The target is a DUF4224 domain-containing protein from Entomomonas.

Target sequence: MSEVLDEDDVFRLTRRKHTKPQREVLDAMGIRYFVHPVDNVIIIPKSSIQIEDKTKVKRQPKWNDNG

Starting antibody Fv, with heavy chain (HC) and light chain (LC) each numbered sequentially: VH: QVQLVQSGAEVKKPGSSVKVSCKASGGPISKLVIGWVRQAPGQGLEWVGSVISSVDLINYARKFQGRVTITADKSSNIAYMELTSLRFEDTAVYYCARLKKFRGRGRGNNAYFTMDVWGQGTTVTVSS VL: QSALTQPPSASGSPGQSVTISCTGTYNEIGNYNDVSWYQQHAGKVPKLMIFEVSRRPSGVPDRFSGSKSGNTASLTVSGLQAEDEADYYCSSFGVFDLYTVFGGGTKLTVL

Modelled complex:
């Protein structure tokens, strides 16, 4: 039910456990992600890597778009 | 324009190893994602693995896990694929290719990777 | 290892259209748009014809088109010409493993 990747999927995607190396991989792959404004945790919406379900579309915040 | 030039043909005995080189020109290999594909005689295309050298991210197809090593040397601008414990069925043409990332259009995936530049291929023959 | 399913052969006469199918799983094709098509003439290296399901690289004629419905991607070659005779491979790319799955290939014959 989560609309974002969980910790296991983030590791599977980046093969990294720490935020800075994770961002480096995501930037190299051109995958869109957020940095949480409070704790700087990386948030990857599922729509960044798969087809988005239109029935659940919400107003999007500004992205860190590296690709 | 990025170009990929591979090393020459190899004839190897069973149980030995081969190391195929793939030299990039027209851009630094550190900005490329390099994939390796093979094609046995009369057969289809088969994925071997890939490297993103900028972040040292390397993935191997399960069939080759434990026998293949894919590397990139940023100073020489050369990627390598080494296959060990060679078998007769490893006889194939081995290609390197650039996986170019594209920004997706519209909904869904935000980045796409496709092999838009191919090396000329390296024929590896495993023969006793 | 799974492969995407393509018909082993297809044929058409000059000027006609031929469609080549490529069927995978939901996680290979249905839920992702990273589908590509490659053309390979005998003895030559593969050439990218279609990516992102339906996009053409520069220099590929618009008579090559791609589409997807559910778990099946399709390549349509319209206005068939003799030089279209080749093997055609579909592929999907999995971002989690940086892994490409190829179809088995389709030999297109121009009659």
């Amino acid at each position: 039910m989560s609309e974002v990747l969980d910790e296991d999927d983030v590791f599977r995607l980046t093969r990294r456990k720490h935020t800075k190396p994770q961002r480096e991989v995501l930037d190299a792959m051109g995958i869109r992600y957020f940095v949480h404004p409070v704790d700087n945790v990386i948030i990857i919406p599922k729509s960044s890597i798969q087809i988005e379900d239109k029935t659940k579309v919400k107003r999007q915040p500004k992205w860190n778009d590296n690709g | 324009q990025v170009q990929l030039v591979q090393s020459g043909a190899e004839v190897k005995k069973p149980g030995s190893s081969v190391k195929v080189s793939c030299k990039a020109s027209g851009g630094p290999i550190s900005k490329l994602v390099i994939g390796w594909v093979r094609q046995a005689p009369g057969q289809g295309l088969e994925w071997v693995g890939s490297v993103i050298s900028s972040v040292d991210l390397i993935n191997y197809a399960r069939k080759f896990q434990g026998r293949v090593t894919i590397t990139a040397d940023k100073s020489s601008n050369i990627a390598y694929m080494e296959l060990t414990s060679l078998r007769f069925e490893d006889t194939a043409v081995y290609y390197c290719a650039r996986l170019k990332k594209f920004r997706g259009r519209g909904r869904g995936n935000n980045a796409y990777f496709t092999m838009d530049v191919w090396g000329q291929g390296t024929t590896v023959t495993v023969s006793s | 290892q799974s492969a995407l399913t393509q018909p082993p052969s297809a044929s058409g006469s000059p000027g006609q259209s031929v469609t080549i199918s490529c069927t995978g799983t939901y996680n290979e094709i249905g839920n992702y748009n990273d589908v590509s098509w490659y053309q390979q003439h005998a003895g030559k290296v593969p050439k990218l014809m279609i990516f992102e399901v339906s996009r053409r690289p520069s220099g590929v004629p618009d008579r090559f088109s791609g589409s997807k419905s559910g778990n099946t991607a399709s390549l349509t070659v319209s206005g068939l010409q003799a030089e279209d005779e080749a093997d055609y491979y579909c592929s999907s790319f999995g971002v989690f493993d940086l892994y490409t799955v190829f179809g088995g290939g389709t030999k297109l014959t121009v009659l």

Nothing here rests on measurement; every structure and outcome is a prediction.

The first mutant, HC R107Y + HC A111D + LC V95T, is predicted to bind worse than the starting design, which remains the parent. In the parent, HC R107 grazes target E52, HC A111 rests on target G30, and LC V95 lies against target L13 and I49. The mutant cannot be placed reliably, so its contacts are unknown. Adding polarity at two packing sites may be the problem, but no single mutation can be blamed.

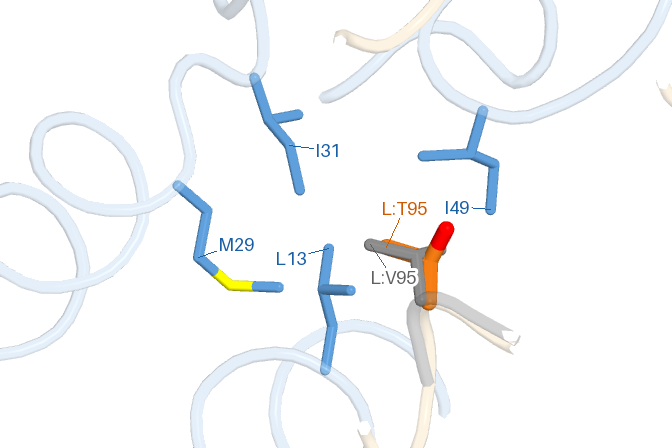
LC V95T overlaid on the parent's pose near target L13, M29, I31 and I49, with the old side chain gray, the new one orange and target residues blue. Here and below, any dashes link polar atoms that lie close in one sampled model; the discussion ignores those that don't recur across predictions.

With LC V95S + LC F96Y, computed binding goes down. Both original side chains meet target L13 and I49, and the phenylalanine also reaches target L5, D9 and R12. Again the modelled complex is too uncertain to read, though two new hydroxyls and a smaller side chain plausibly suit this largely nonpolar patch poorly.

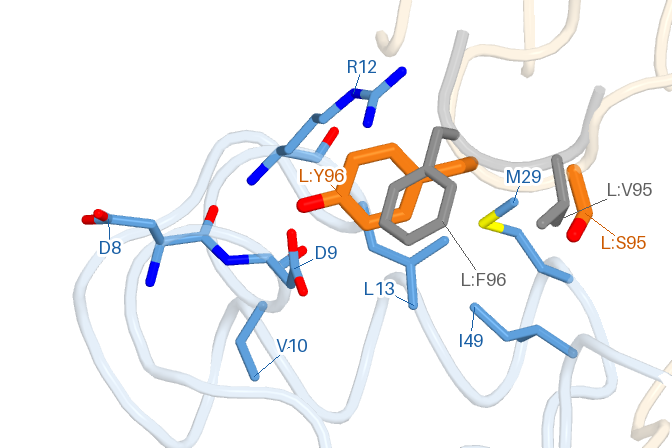
LC V95S + LC F96Y overlaid on the parent's pose, near target D9, R12, L13 and I49.

LC Y32H is predicted to be helpful and is carried forward. The tyrosine lies against target I49 and Q50, while the smaller histidine keeps only Q50. As the antibody shifts, the backbone of HC G108 hydrogen-bonds to target R32, HC A111 makes a backbone-to-backbone bond with target S48, and HC N110 meets target I49. These gains in CDR-H3 may outweigh the lost contacts of LC N33 with target I51 and LC V95 with target I49.

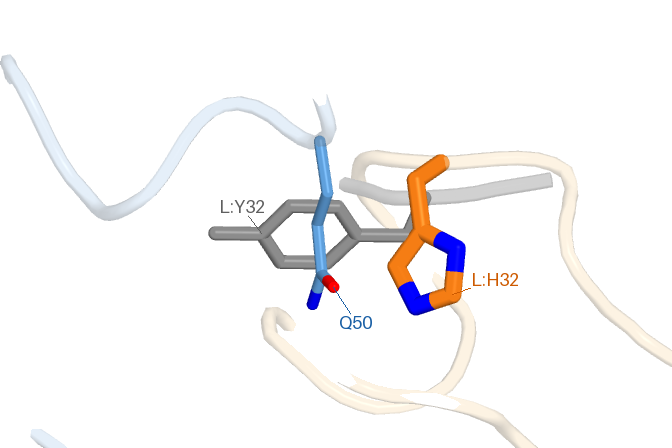
LC Y32H beside target Q50, with the earlier binder overlaid on the mutant's pose.

LC V95I leaves computed binding about level, and the parent is unchanged. The valine touches target L13 and Q50 and bonds to Q50 through its backbone; isoleucine instead reaches the hydrophobic target residues L13, M29, I31 and I49. The pose moves, bringing new hydrogen bonds but breaking the salt bridges from LC E28 to target R59 and K62, so gains and losses may cancel.

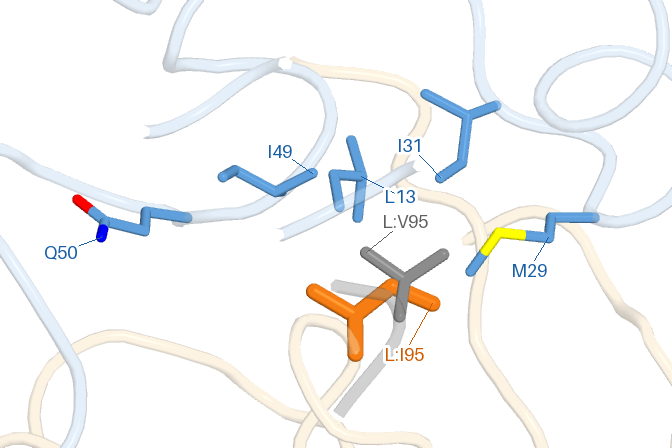
LC V95I among target L13, M29, I31, I49 and Q50.

The pair LC F96L + LC L98P scores far below the parent. Leucine at LC 96 keeps target D9 and I49 but gives up L5, R12, L13 and E52. Proline at LC 98 leaves target M29 and only brushes R12. Thinner hydrophobic cover is a likely cause, and proline may also distort CDR-L3.

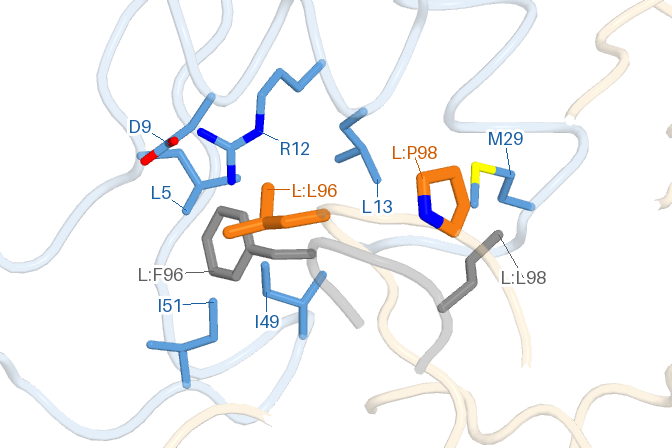
LC F96L + LC L98P with target D9, R12, L13, M29 and I49.

LC V95I + LC F96L is predicted to be harmful. The isoleucine sits against target M29, I31 and I49, while the leucine holds target R12, L13 and I49 but loses the ring's reach to L5, D9 and E52. Since LC V95I alone is neutral, the cost appears to come from adding LC F96L in this background.

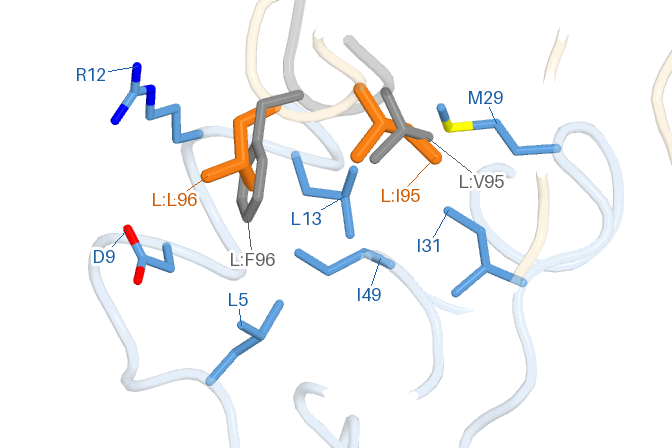
LC V95I + LC F96L near target L5, R12, L13, M29, I31 and I49.

For HC L57Y + LC V95I + LC L98W, computed binding goes up, and this mutant becomes the parent. HC L57 touches only target R15, whereas the tyrosine spans target T14, R15, V25 and M29 and hydrogen-bonds to the backbone of L13. LC I95 trades target L13 and Q50 for I31 and I49, and LC W98 keeps target M29 covered with a larger side chain. Tyrosine's mix of a broad ring and a polar tip is an attractive explanation, but its contribution is not isolated.

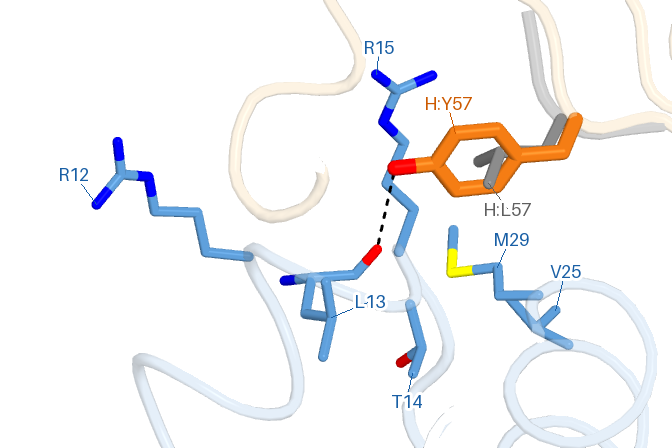
HC L57Y with target L13, T14, R15, V25 and M29.

HC I58E + LC Y26K + LC N33S is predicted to be harmless, and is not adopted. HC 58 bonds to target R15 through its backbone, which glutamate does just as isoleucine did. LC 26 exchanges a glancing contact with target D53 for one with E52, and LC 33 loses a faint touch on target I51. None of these side chains seems to carry much of the interface.

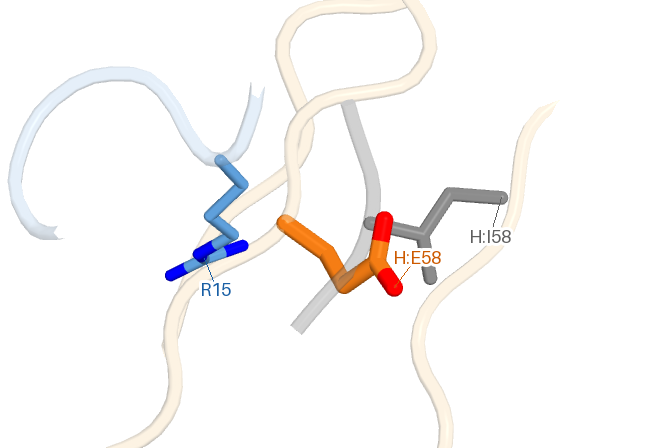
HC I58E next to target R15.

The single mutation HC R107T scores about level with the parent, which stays in place. Neither arginine nor threonine makes a lasting contact with the target, so there is probably little to gain or lose here.

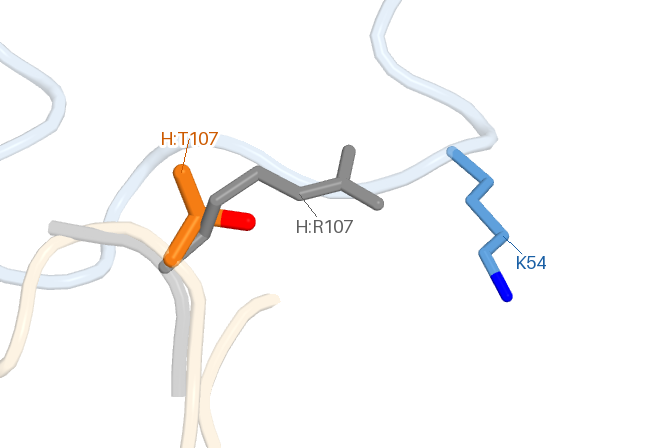
HC R107T shown with target K54.

With LC F96H, the antibody is predicted to bind about as well as before, and the mutation is not kept. Phenylalanine covers target L5, D9, R12, L13 and I49; histidine retains only I49. In the shifted pose, HC I52 meets target A28 and HC N110 bonds to the backbones of target R32 and S48, which may make up for the lost packing.

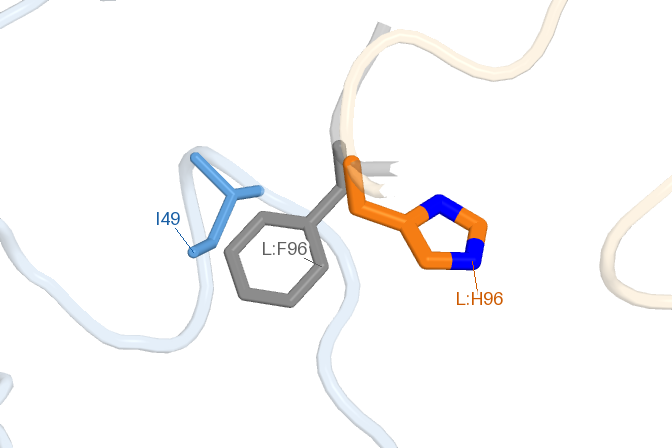
LC F96H beside target I49, with the earlier binder overlaid on the mutant's pose.

LC G94F + LC F96L scores above the parent and replaces it. LC 94 has no stable target contact as either residue. Leucine at LC 96 keeps target D9, R12 and I49, drops L5 and L13, and adds I51, while HC A111 regains its backbone bond to target S48. The contacts do not fully explain the gain. Because LC F96L appears costly in an earlier background, its effect may depend on its neighbours, perhaps through a loop reshaped by the loss of glycine.

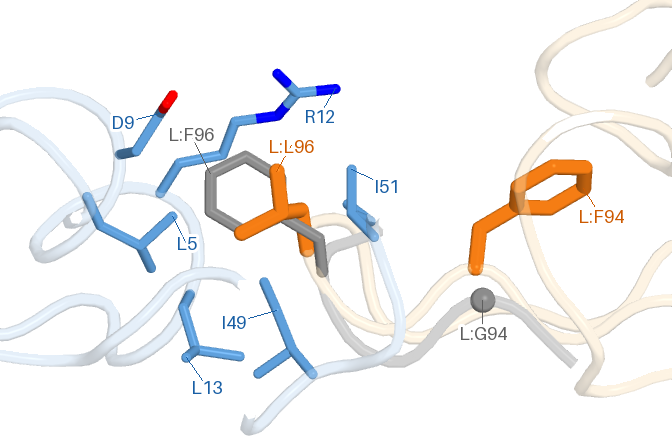
LC G94F + LC F96L with target L5, D9, R12, L13, I49 and I51.

Computed binding goes down sharply with HC Y57D + HC G106A + LC L96M. The aspartate forms a salt bridge with target R15 but gives up the tyrosine's packing and its bond to the target L13 backbone. HC 106 has no steady contact before or after, and methionine at LC 96 swaps target I51 for L13. Losing the tyrosine is the likeliest cause, although the three mutations are not separated.

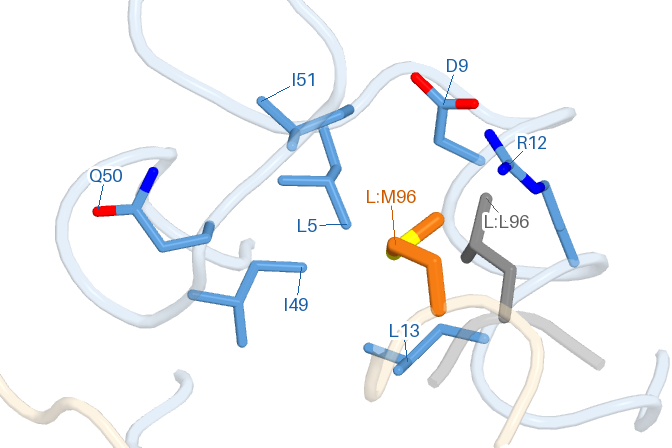
LC L96M among target D9, R12, L13, I49 and I51.

The mutant HC I58L + HC F113R + LC D97E is predicted to bind worse. HC 58 goes from a slight touch on target R15 to a backbone hydrogen bond, HC 113 loses its marginal contact with target M29, and LC 97 keeps its salt bridge to target R12. Elsewhere, HC D56 loses a backbone bond to target R16. These modest changes leave the cause unclear, though a charge in place of the ring at HC 113 could unsettle CDR-H3.

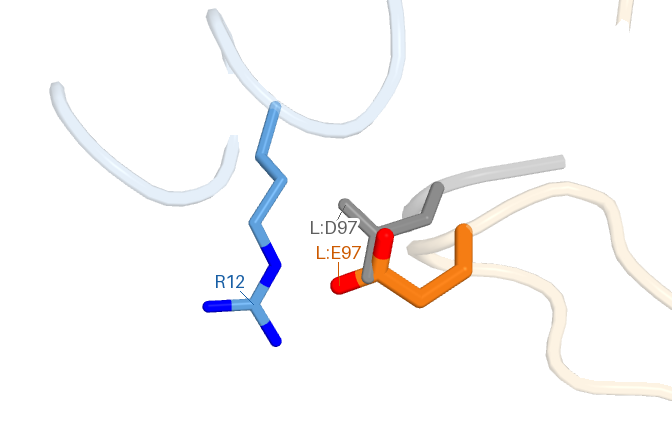
LC D97E beside target R12.

HC N109R is predicted to be harmless, with no change of parent. The asparagine skims target R32 and S48, and the arginine brings its positive charge close to R32. Any repulsion seems small, perhaps because both side chains are flexible.

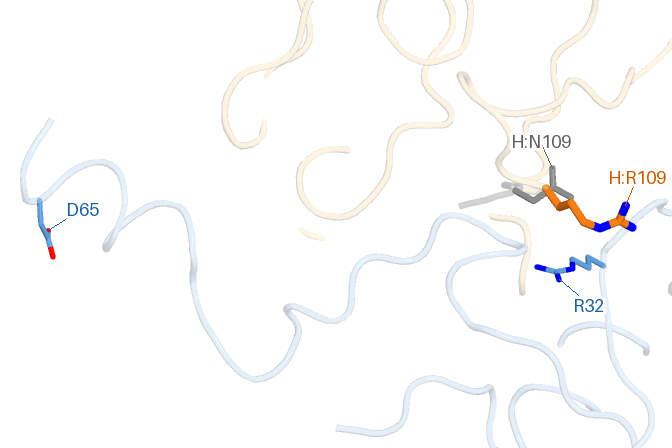
HC N109R with target R32 and D65.

Combining HC N109R + HC N110S leaves computed binding essentially unchanged, and neither is retained. The arginine only grazes target R32, and serine rests against target Q50 as HC N110 does. Keeping that contact may explain the tolerance, even though the backbone bond from HC D56 to target R16 disappears.

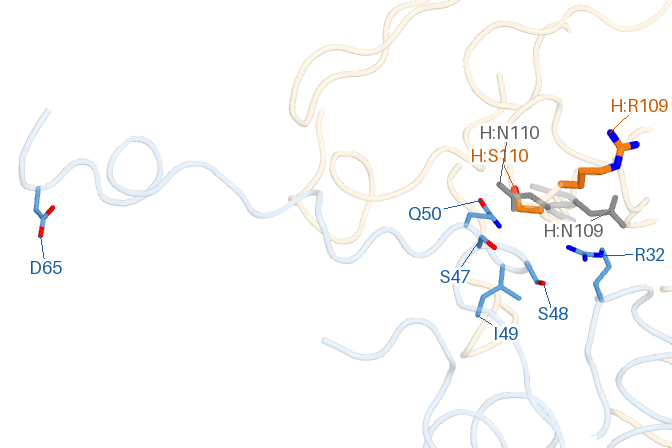
HC N109R + HC N110S near target R32, S48, I49 and Q50.

LC D34F + LC W98A is predicted to be very harmful. LC 34 goes from no steady contact to a light touch on target I49 and Q50, while alanine at LC 98 no longer reaches target M29. As the pose shifts, HC I52 and HC Y57 also leave that methionine. Uncovering it probably costs more than new hydrogen bonds from CDR-H3 return, though LC D34F may share the blame.

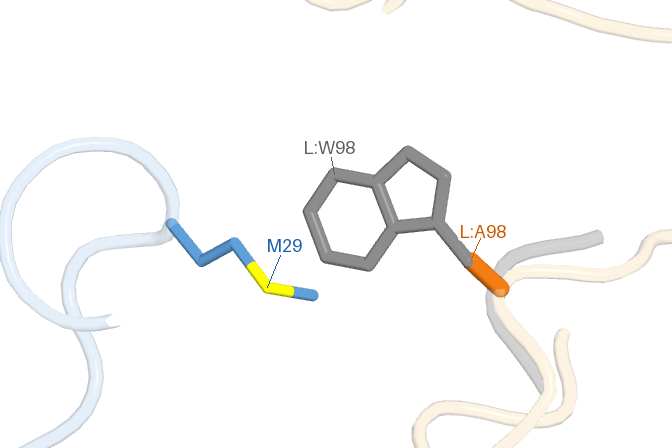
LC W98A beside target M29.

The best design overall carries HC L57Y + LC Y32H + LC G94F + LC V95I + LC F96L + LC L98W. It is predicted to bind far better than the starting antibody, and its interface is modelled with moderate confidence.

Final sequence: VH: QVQLVQSGAEVKKPGSSVKVSCKASGGPISKLVIGWVRQAPGQGLEWVGSVISSVDYINYARKFQGRVTITADKSSNIAYMELTSLRFEDTAVYYCARLKKFRGRGRGNNAYFTMDVWGQGTTVTVSS VL: QSALTQPPSASGSPGQSVTISCTGTYNEIGNHNDVSWYQQHAGKVPKLMIFEVSRRPSGVPDRFSGSKSGNTASLTVSGLQAEDEADYYCSSFFILDWYTVFGGGTKLTVL

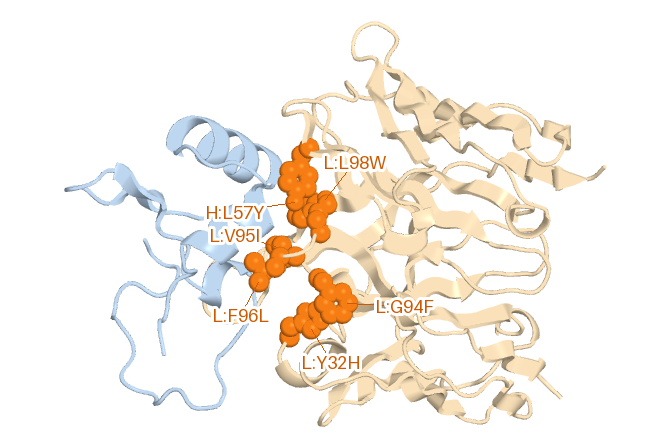
The whole final complex, with the target pale blue, the binder pale orange and side chains that differ from the start as orange spheres.

The predictions favor a binder that surrounds target M29 with large nonpolar side chains, here HC I52, HC Y57 and LC W98. Tyrosine seems to suit HC 57 because it also covers target T14, R15 and V25 while bonding to the L13 backbone. At LC 95, valine or isoleucine fits the hydrophobic patch around target I49. LC 96 accepts phenylalanine, histidine or leucine depending on its surroundings, with leucine favored only in the mutant that also brings LC F94. Histidine is preferred to tyrosine at LC 32. Around this core, the best model has an acid at LC 97 paired with target R12, and backbone bonds from HC V55 and HC D56 to target R16 and from HC A111 to target S48. HC 107, 109 and 110 tolerate some substitution without predicted gain.

The predictions argue against alanine or proline at LC 98, serine or threonine at LC 95, aspartate at HC 57 even with its salt bridge, and new charges at HC 111 or HC 113. Each of these warnings comes from a mutant with several changes, but together they favor preserving hydrophobic cover over exchanging it for polar contacts.